Minibinder edits against a nuclear transport factor 2 family protein

Target, from uncultured Roseobacter sp. (possibly one domain of the protein): MKVAAIATAAILMVSTSTITQAETTLETEITTLLEGIAKAADDHAWDRLNLKFTDHIILNQLSLATQSGARVDEQTLIATWAALLPKFDETHHAVTDIEVLASSSLIARVTARYHATYHLNSMRWEQTGRLNYVLKLTEKGWQVTALETVPAWESGALTDLLSETAPETPLS

Starting binder, 77 residues: SSLLDLLKAMMKVLKKEVKKQLPNADEFDDFDFDDDDSFRSRARKFIKAARKRGFDPEDEIGRLFPEGSKLVRLVEQ

Predicted complex (target, then binder):
Amino acid sequence: MKVAAIATAAILMVSTSTITQAETTLETEITTLLEGIAKAADDHAWDRLNLKFTDHIILNQLSLATQSGARVDEQTLIATWAALLPKFDETHHAVTDIEVLASSSLIARVTARYHATYHLNSMRWEQTGRLNYVLKLTEKGWQVTALETVPAWESGALTDLLSETAPETPLS
Amino acid sequence: SSLLDLLKAMMKVLKKEVKKQLPNADEFDDFDFDDDDSFRSRARKFIKAARKRGFDPEDEIGRLFPEGSKLVRLVEQ
């Protein structure tokens, strides 16, 4: 084996490792951000959500497909979650299969799968689907600036209550 | 009940948002969602008044909370 061939292979392996390392670091930072948001919501740790979003966020839920994405301030979003999520007996949000589809030094487009499970009394609501994010890098780190929710599957008591089968007992 | 408590919390969120977004929102100050008595009638009245002013509770809460639109419909039933 010639010395030149060995040196060439070593250079290529170093270059490949550097690219893989940079992509892994970015994916790790984004995963930490997105899993951290989900865990903070489940833990009701609302102060941990500060600065995880830009001041204004575009929210788009395809279950409301006739409506354009709405501009919402971070405080309104967090306050809504803080008012409603603790009323459940338990919530769990899992964000998995996080994939960076495209990135620059300041913007990342990210997709993930989600699995949400909520318990309320004897009722259980469960939903799976995709989350599509736009992230922006600021002096405060990576922040969510847009979020699209694409439900794929749903099951549970919340669906049953809101279906055409009416509850037997009115609200007390 | 936990469902009633969730619906009351949702109506309080909607009240805060109405007062933030609408000019001259003093007419909404009298809606009290801490009180259990006649909650559903009071919530329907609030929703009707808000819609008259161009505020859409289903769209607003649905953007902020998963399936929030369905919770508004449940209150209105």

The site includes a target helical face bearing Thr76, Thr80, Leu84 and Lys87, the nearby aromatics Phe88, Tyr118 and Trp125, and acidic Asp73 and Glu154. The binder meets it mainly through helices 1, 3 and 4 and the loop joining the last two. All structures and binding effects here come from computation, not experiment. Each mutant is compared with the parent, the best design so far.

Mutant 1. With Q21R and D59S, predicted binding is stronger. Binder position 21 makes no lasting contact either way, and Ser59 in helix 3 gives up the aspartate's packing on target Gln67. Elsewhere, binder Leu3, Pro66 and Glu67 reach target Met123, Thr149 and Tyr118, respectively. The edited residues' contacts do not explain the gain. This mutant becomes the parent.

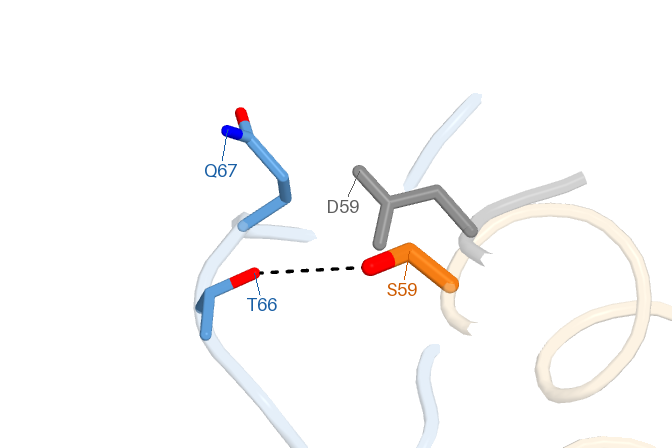
D59S near target Thr66 and Gln67, with the old side chain gray, the new one orange and target residues blue. Throughout, dashed lines are the polar contacts of just the one model drawn; a bond that most other predictions lack is treated as absent in the text.

Mutant 2. L7M with A9N is expected to be a much weaker binder. These helix 1 positions rest on target Leu171 and Lys87 in the parent, but the mutant cannot be placed reliably, so the cause is unclear. Both edits are dropped.

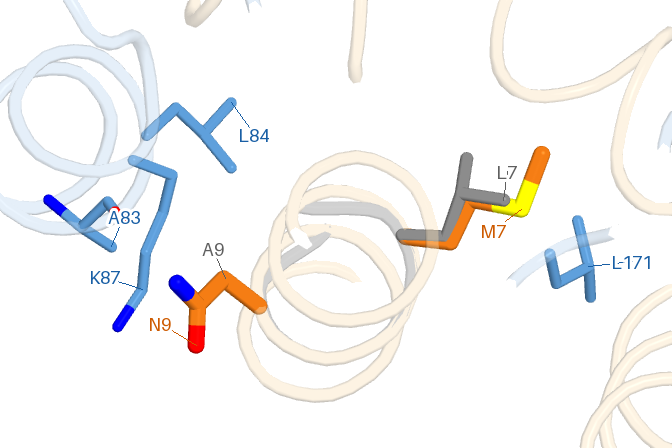
A9N and L7M laid onto the parent's pose, with target Ala83, Leu84, Lys87 and Leu171.

Mutant 3. M10Q plus F65Y is predicted to diminish binding sharply. In the parent, binder Met10 grazes target Leu84, and loop residue Phe65 sits against target Leu84, Leu85, Phe88 and Tyr118. Both edits add polarity near this greasy patch, a possible cost, but no dependable pose emerges. The parent stays.

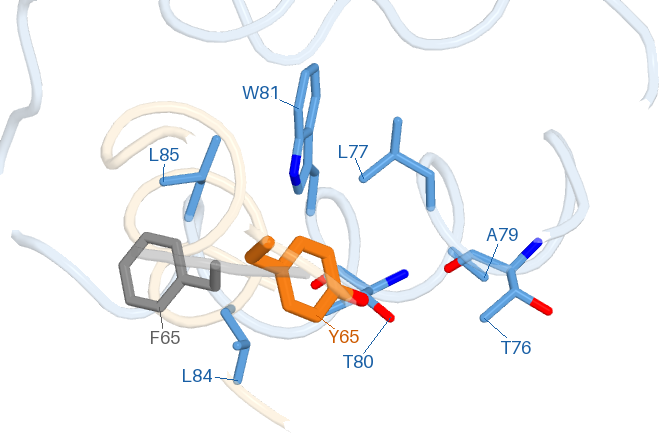
F65Y laid onto the parent's pose, with target Thr80, Trp81, Leu84 and Leu85.

Mutant 4. E67I with K70R, both in helix 4, is predicted to boost binding. Binder Glu67 hydrogen-bonds to target Trp125 and Gln127 but lies near the like charge of Glu154. Ile67 instead nestles among target Phe88, Tyr118, Trp125 and Leu158. Binder Arg70 keeps the lysine's salt bridge to target Glu154 and packs on Trp125 in place of Leu162. Relieved repulsion and better hydrophobic burial plausibly contribute, though neither edit is tested alone. This is the new parent.

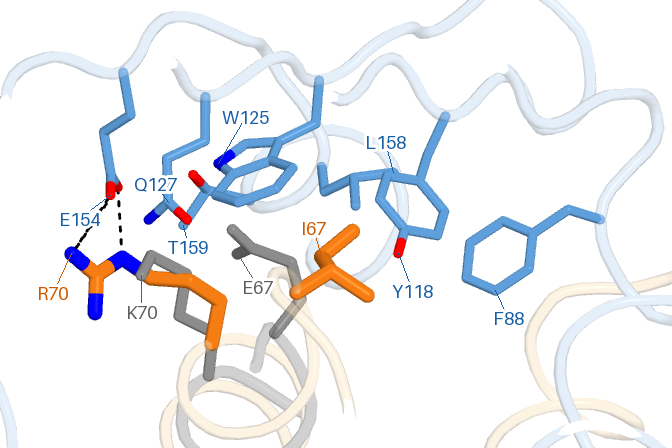
E67I and K70R with target Phe88, Tyr118, Trp125, Glu154 and Leu158.

Mutant 5. E17K and F65K leave predicted binding far weaker. The parent's Glu17, in helix 1, hydrogen-bonds to target Thr76, while its Phe65 lies on target Leu84 and Tyr118. Burying a lysine there would probably be costly, although the mutant's placement is too uncertain to confirm this. Neither edit is kept.

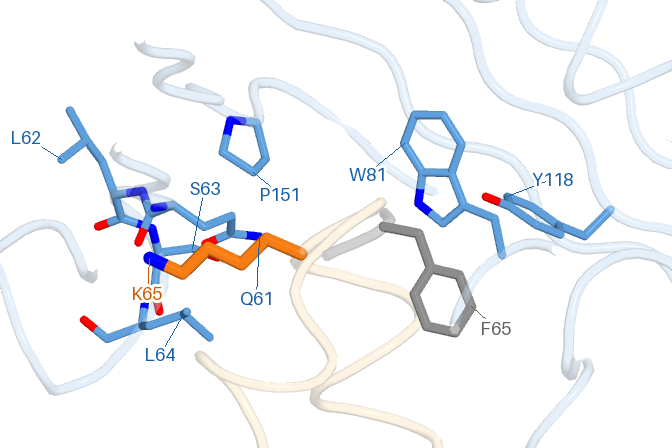
F65K laid onto the parent's pose, with target Gln61, Trp81, Tyr118 and Pro151.

Mutant 6. M10W with I67Y is inferior by the score. Binder Trp10 still touches target Leu84. Binder Tyr67 retains target Tyr118 and Trp125 and hydrogen-bonds to the Gln127 backbone, but loses Phe88 and Leu158. Binder Leu6 and Pro66 also lose packing, so one or both rings may be too bulky. The parent stands.

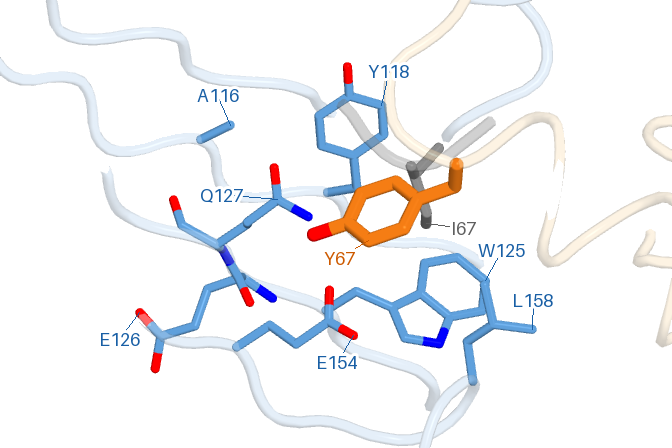
I67Y with target Tyr118, Trp125, Gln127 and Leu158.

Mutant 7. L64S and P66L are expected to make a far weaker binder. Leu64, ending binder helix 3, packs against target Val72, Leu77 and Thr80, with a backbone hydrogen bond to Trp81; serine holds none of these. Binder Pro66 sits on target Ala116, Tyr118 and Trp125, whereas leucine only brushes His93 and Tyr118. The binder shifts, perhaps from losing both a hydrophobic anchor and loop rigidity. The edits are discarded.

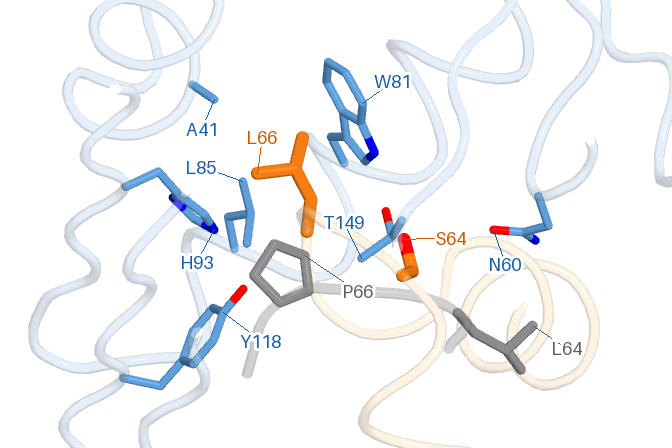
P66L and L64S, with the parent laid onto the new pose, near target Trp81, Leu85, His93 and Tyr118.

Mutant 8. I67L with L74A leaves predicted binding about the same. Binder Leu67 keeps the isoleucine's partners, and Ala74 in helix 4 still reaches target Leu162, suggesting that position 74 needs little bulk. The parent is retained.

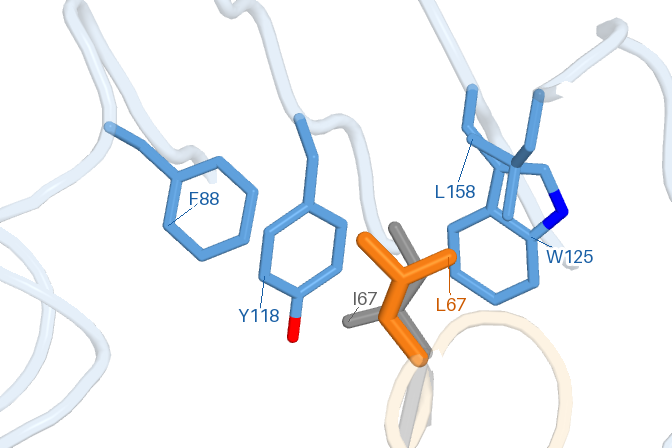
I67L with target Phe88, Tyr118, Trp125 and Leu158.

Mutant 9. L6I plus R40K is comparable by the score. Binder Ile6 stays on target Lys87 and Phe88 and trades Leu84 for Leu120, a like-for-like hydrophobic exchange. Lys40 in binder helix 2 loses the arginine's contact with target Glu168, apparently a dispensable one. Neither edit carries forward.

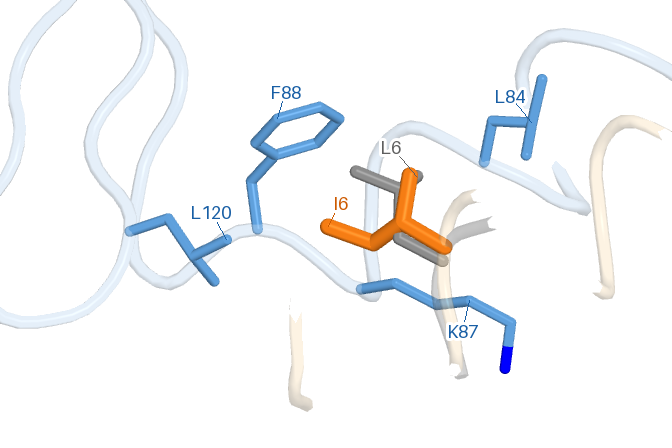
L6I with target Leu84, Lys87, Phe88 and Leu120.

Mutant 10. With E17N and F65Y, predicted binding hardly moves. Binder Asn17 loses the hydrogen bond to target Thr76, while Tyr65 keeps target Leu84 and Tyr118 and adds Leu85 and Phe88. Tyrosine thus fits here, which points toward M10Q in mutant 3, although that parent differed. The parent is unchanged.

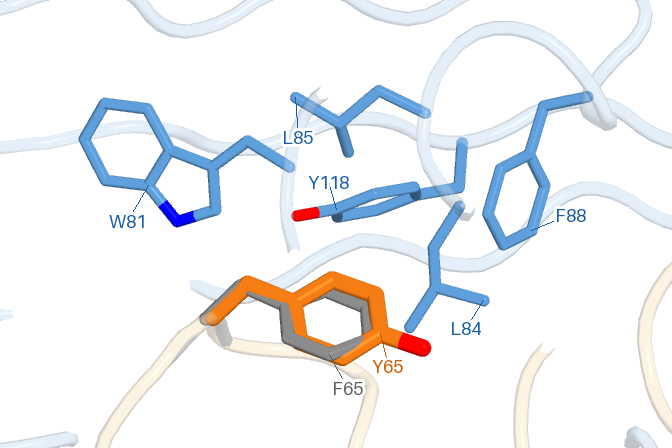
F65Y with target Trp81, Leu84, Leu85, Phe88 and Tyr118.

Mutant 11. A9E with R73Q is expected to bind much like the parent. Binder Glu9 extends over target Ala83 and Leu84 as well as Lys87, without forming a salt bridge. Binder position 73 has no lasting contact before or after. The edits are set aside.

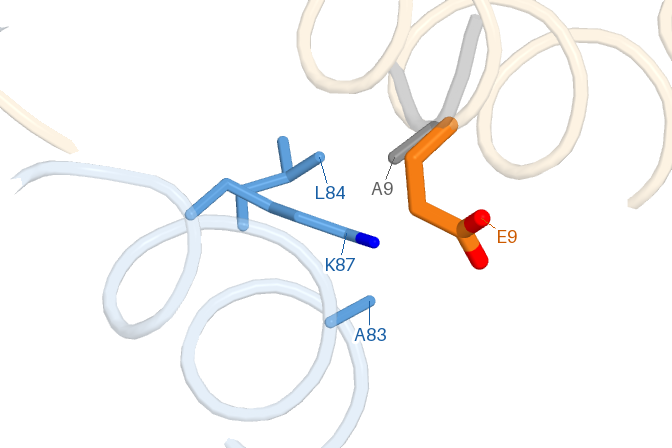
A9E with target Ala83, Leu84 and Lys87.

Mutant 12. L3M and L74V have little predicted effect on binding. Binder Met3 adds target Met123 and Leu158 to Leu120, and Val74 adds target Leu158 to Leu162. Extra hydrophobic contact here seems to earn little, and the parent remains.

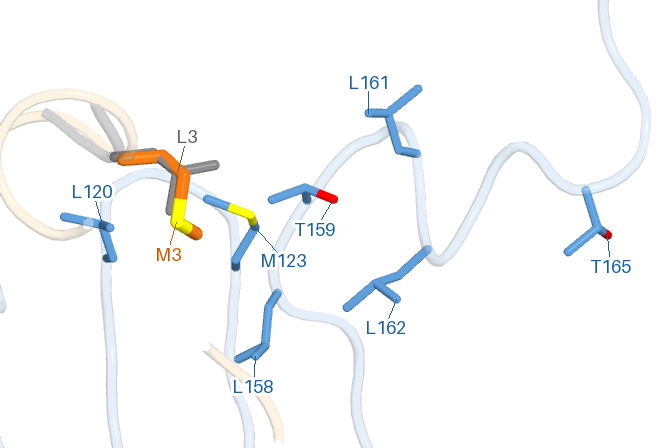
L3M with target Leu120, Met123, Leu158 and Leu162.

Mutant 13. L7I with I67L is level with the parent by the score. Binder Ile7 reaches target Leu171, which this parent's leucine does not steadily touch. Binder Leu67 loses target Leu158 but stays among the aromatics, again a workable substitute. Neither edit is adopted.

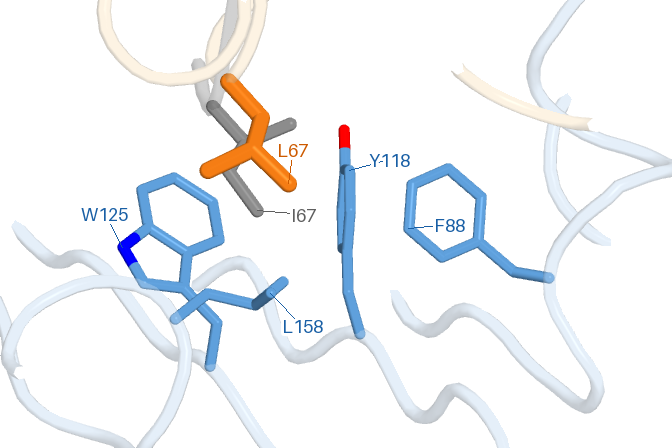
I67L beside target Phe88, Tyr118, Trp125 and Leu158.

Mutant 14. P66V plus L74M is predicted to diminish binding greatly. Binder Val66 leaves the proline's seat on target Ala116, Tyr118 and Trp125 and only skims His93, while Met74 loses target Leu162. The binder moves, pulling its Ile67 off target Phe88 and Tyr118. Since mutant 7 also replaces Pro66 and shifts, proline's loss is the likelier cause. Both edits are dropped.

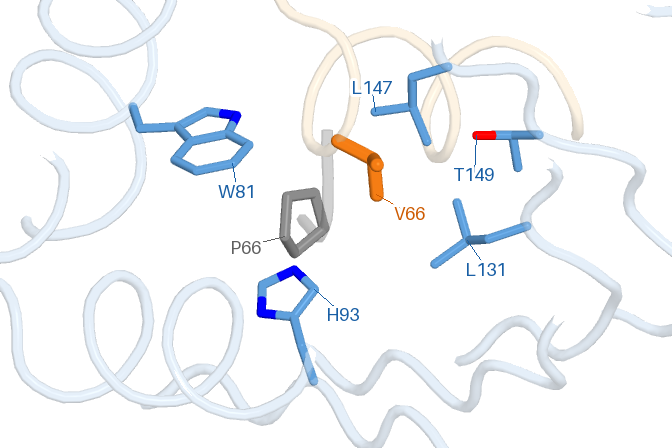
P66V, with the parent laid onto the new pose, near target Trp81, His93 and Thr149.

Mutant 15. K20L with S59W gives similar predicted binding. Leu20 in binder helix 1 forfeits the lysine's salt bridge to target Asp73 and hydrogen bond to Thr76. Binder Trp59, replacing a serine with only glancing contacts, hydrogen-bonds to target Asn60 and covers Gln67, Gly69 and Ala70. Gain and loss may cancel, or both may be minor. The parent stays.

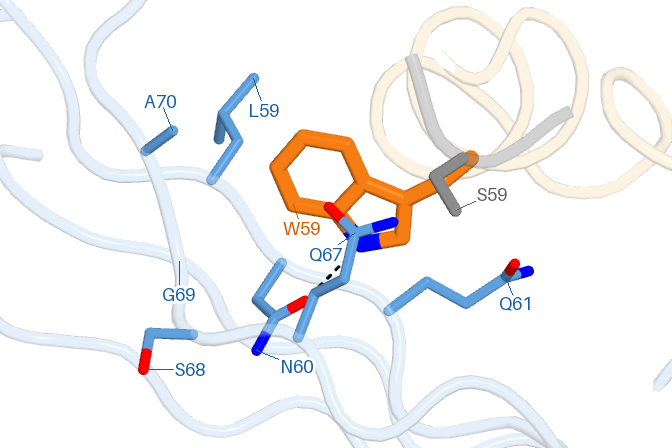
S59W with target Asn60, Gln67, Gly69 and Ala70.

Mutant 16. S59G and F65L are expected to leave binding essentially unchanged. Binder Gly59 has no lasting contact. Binder Leu65 keeps target Leu84 and swaps Tyr118 for Trp81 and Leu85, suggesting that hydrophobicity matters more here than a ring. The edits are not kept.

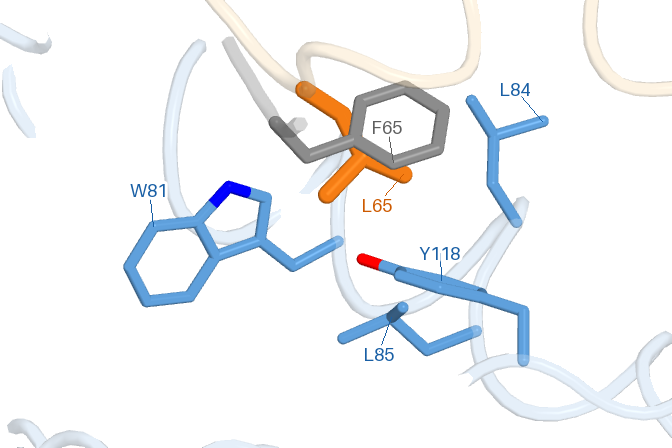
F65L with target Trp81, Leu84, Leu85 and Tyr118.

Mutant 17. E17Q with I67P roughly ties the parent by the score. Binder Gln17 loses the hydrogen bond to target Thr76. Binder Pro67 gives up target Phe88 and Leu158 but holds Tyr118 and Trp125, and proline often suits the start of a helix. New contacts from binder Leu4 and Leu7 to target Leu171 may compensate. The parent holds.

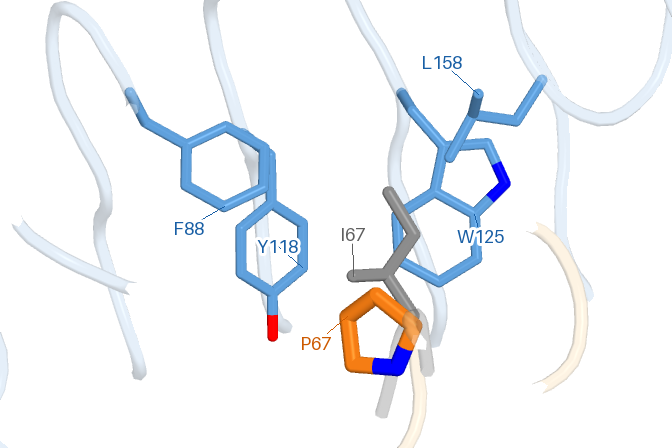
I67P with target Phe88, Tyr118, Trp125 and Leu158.

Mutant 18. After S38T and I67P, predicted binding is about the same. Binder loop position 38 makes no lasting contact with either side chain. Binder Pro67 again rests on target Tyr118 and Trp125, supporting a compact nonpolar residue there. Neither edit is taken up.

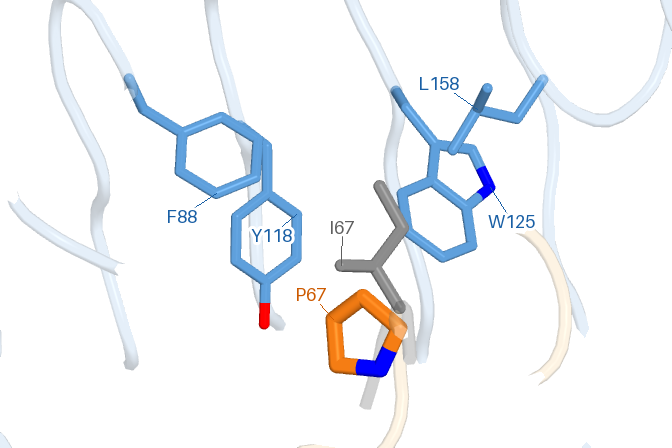
I67P beside target Phe88, Tyr118, Trp125 and Leu158.

The best design is mutant 4, carrying Q21R, D59S, E67I and K70R. It has a confidently modelled interface and is expected to be a much stronger binder than the start.

Final binder: SSLLDLLKAMMKVLKKEVKKRLPNADEFDDFDFDDDDSFRSRARKFIKAARKRGFDPESEIGRLFPIGSRLVRLVEQ

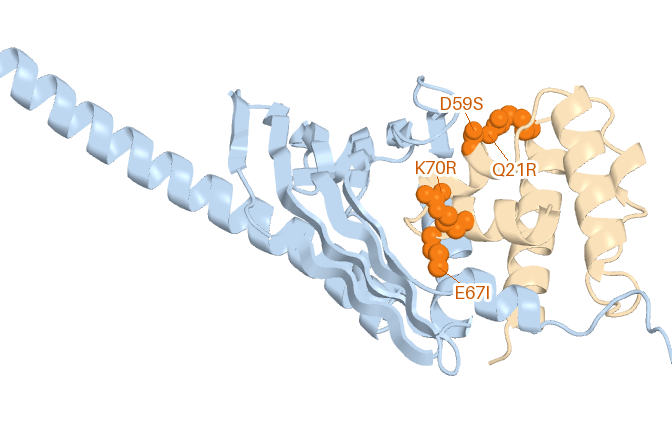
The final complex, with the target pale blue, the binder pale orange and side chains that differ from the start as orange spheres.

The predictions favor a hydrophobic core at binder positions 64 to 67. Leu64 lies on target Val72, Leu77 and Thr80. Position 65 takes phenylalanine, leucine or tyrosine against target Leu84, and Pro66 appears to set the loop on target Tyr118 and Trp125. Position 67 suits isoleucine, leucine or proline on those same rings, with Arg70 pairing with target Glu154. Helix 1 supports this core through nonpolar Leu6, Met10 and Val13 along target Thr80 to Phe88, while binder positions 3, 17, 40, 59 and 74 accept some variety.

The predictions argue against replacing binder Pro66, shrinking Leu64 to serine, putting lysine at 65 or glutamine at 10, keeping an acid at 67 near target Glu154, or combining large rings at 10 and 67. L7M with A9N is also disfavored, for unclear reasons. Each caution rests on paired edits, so the blame on any single residue is an inference.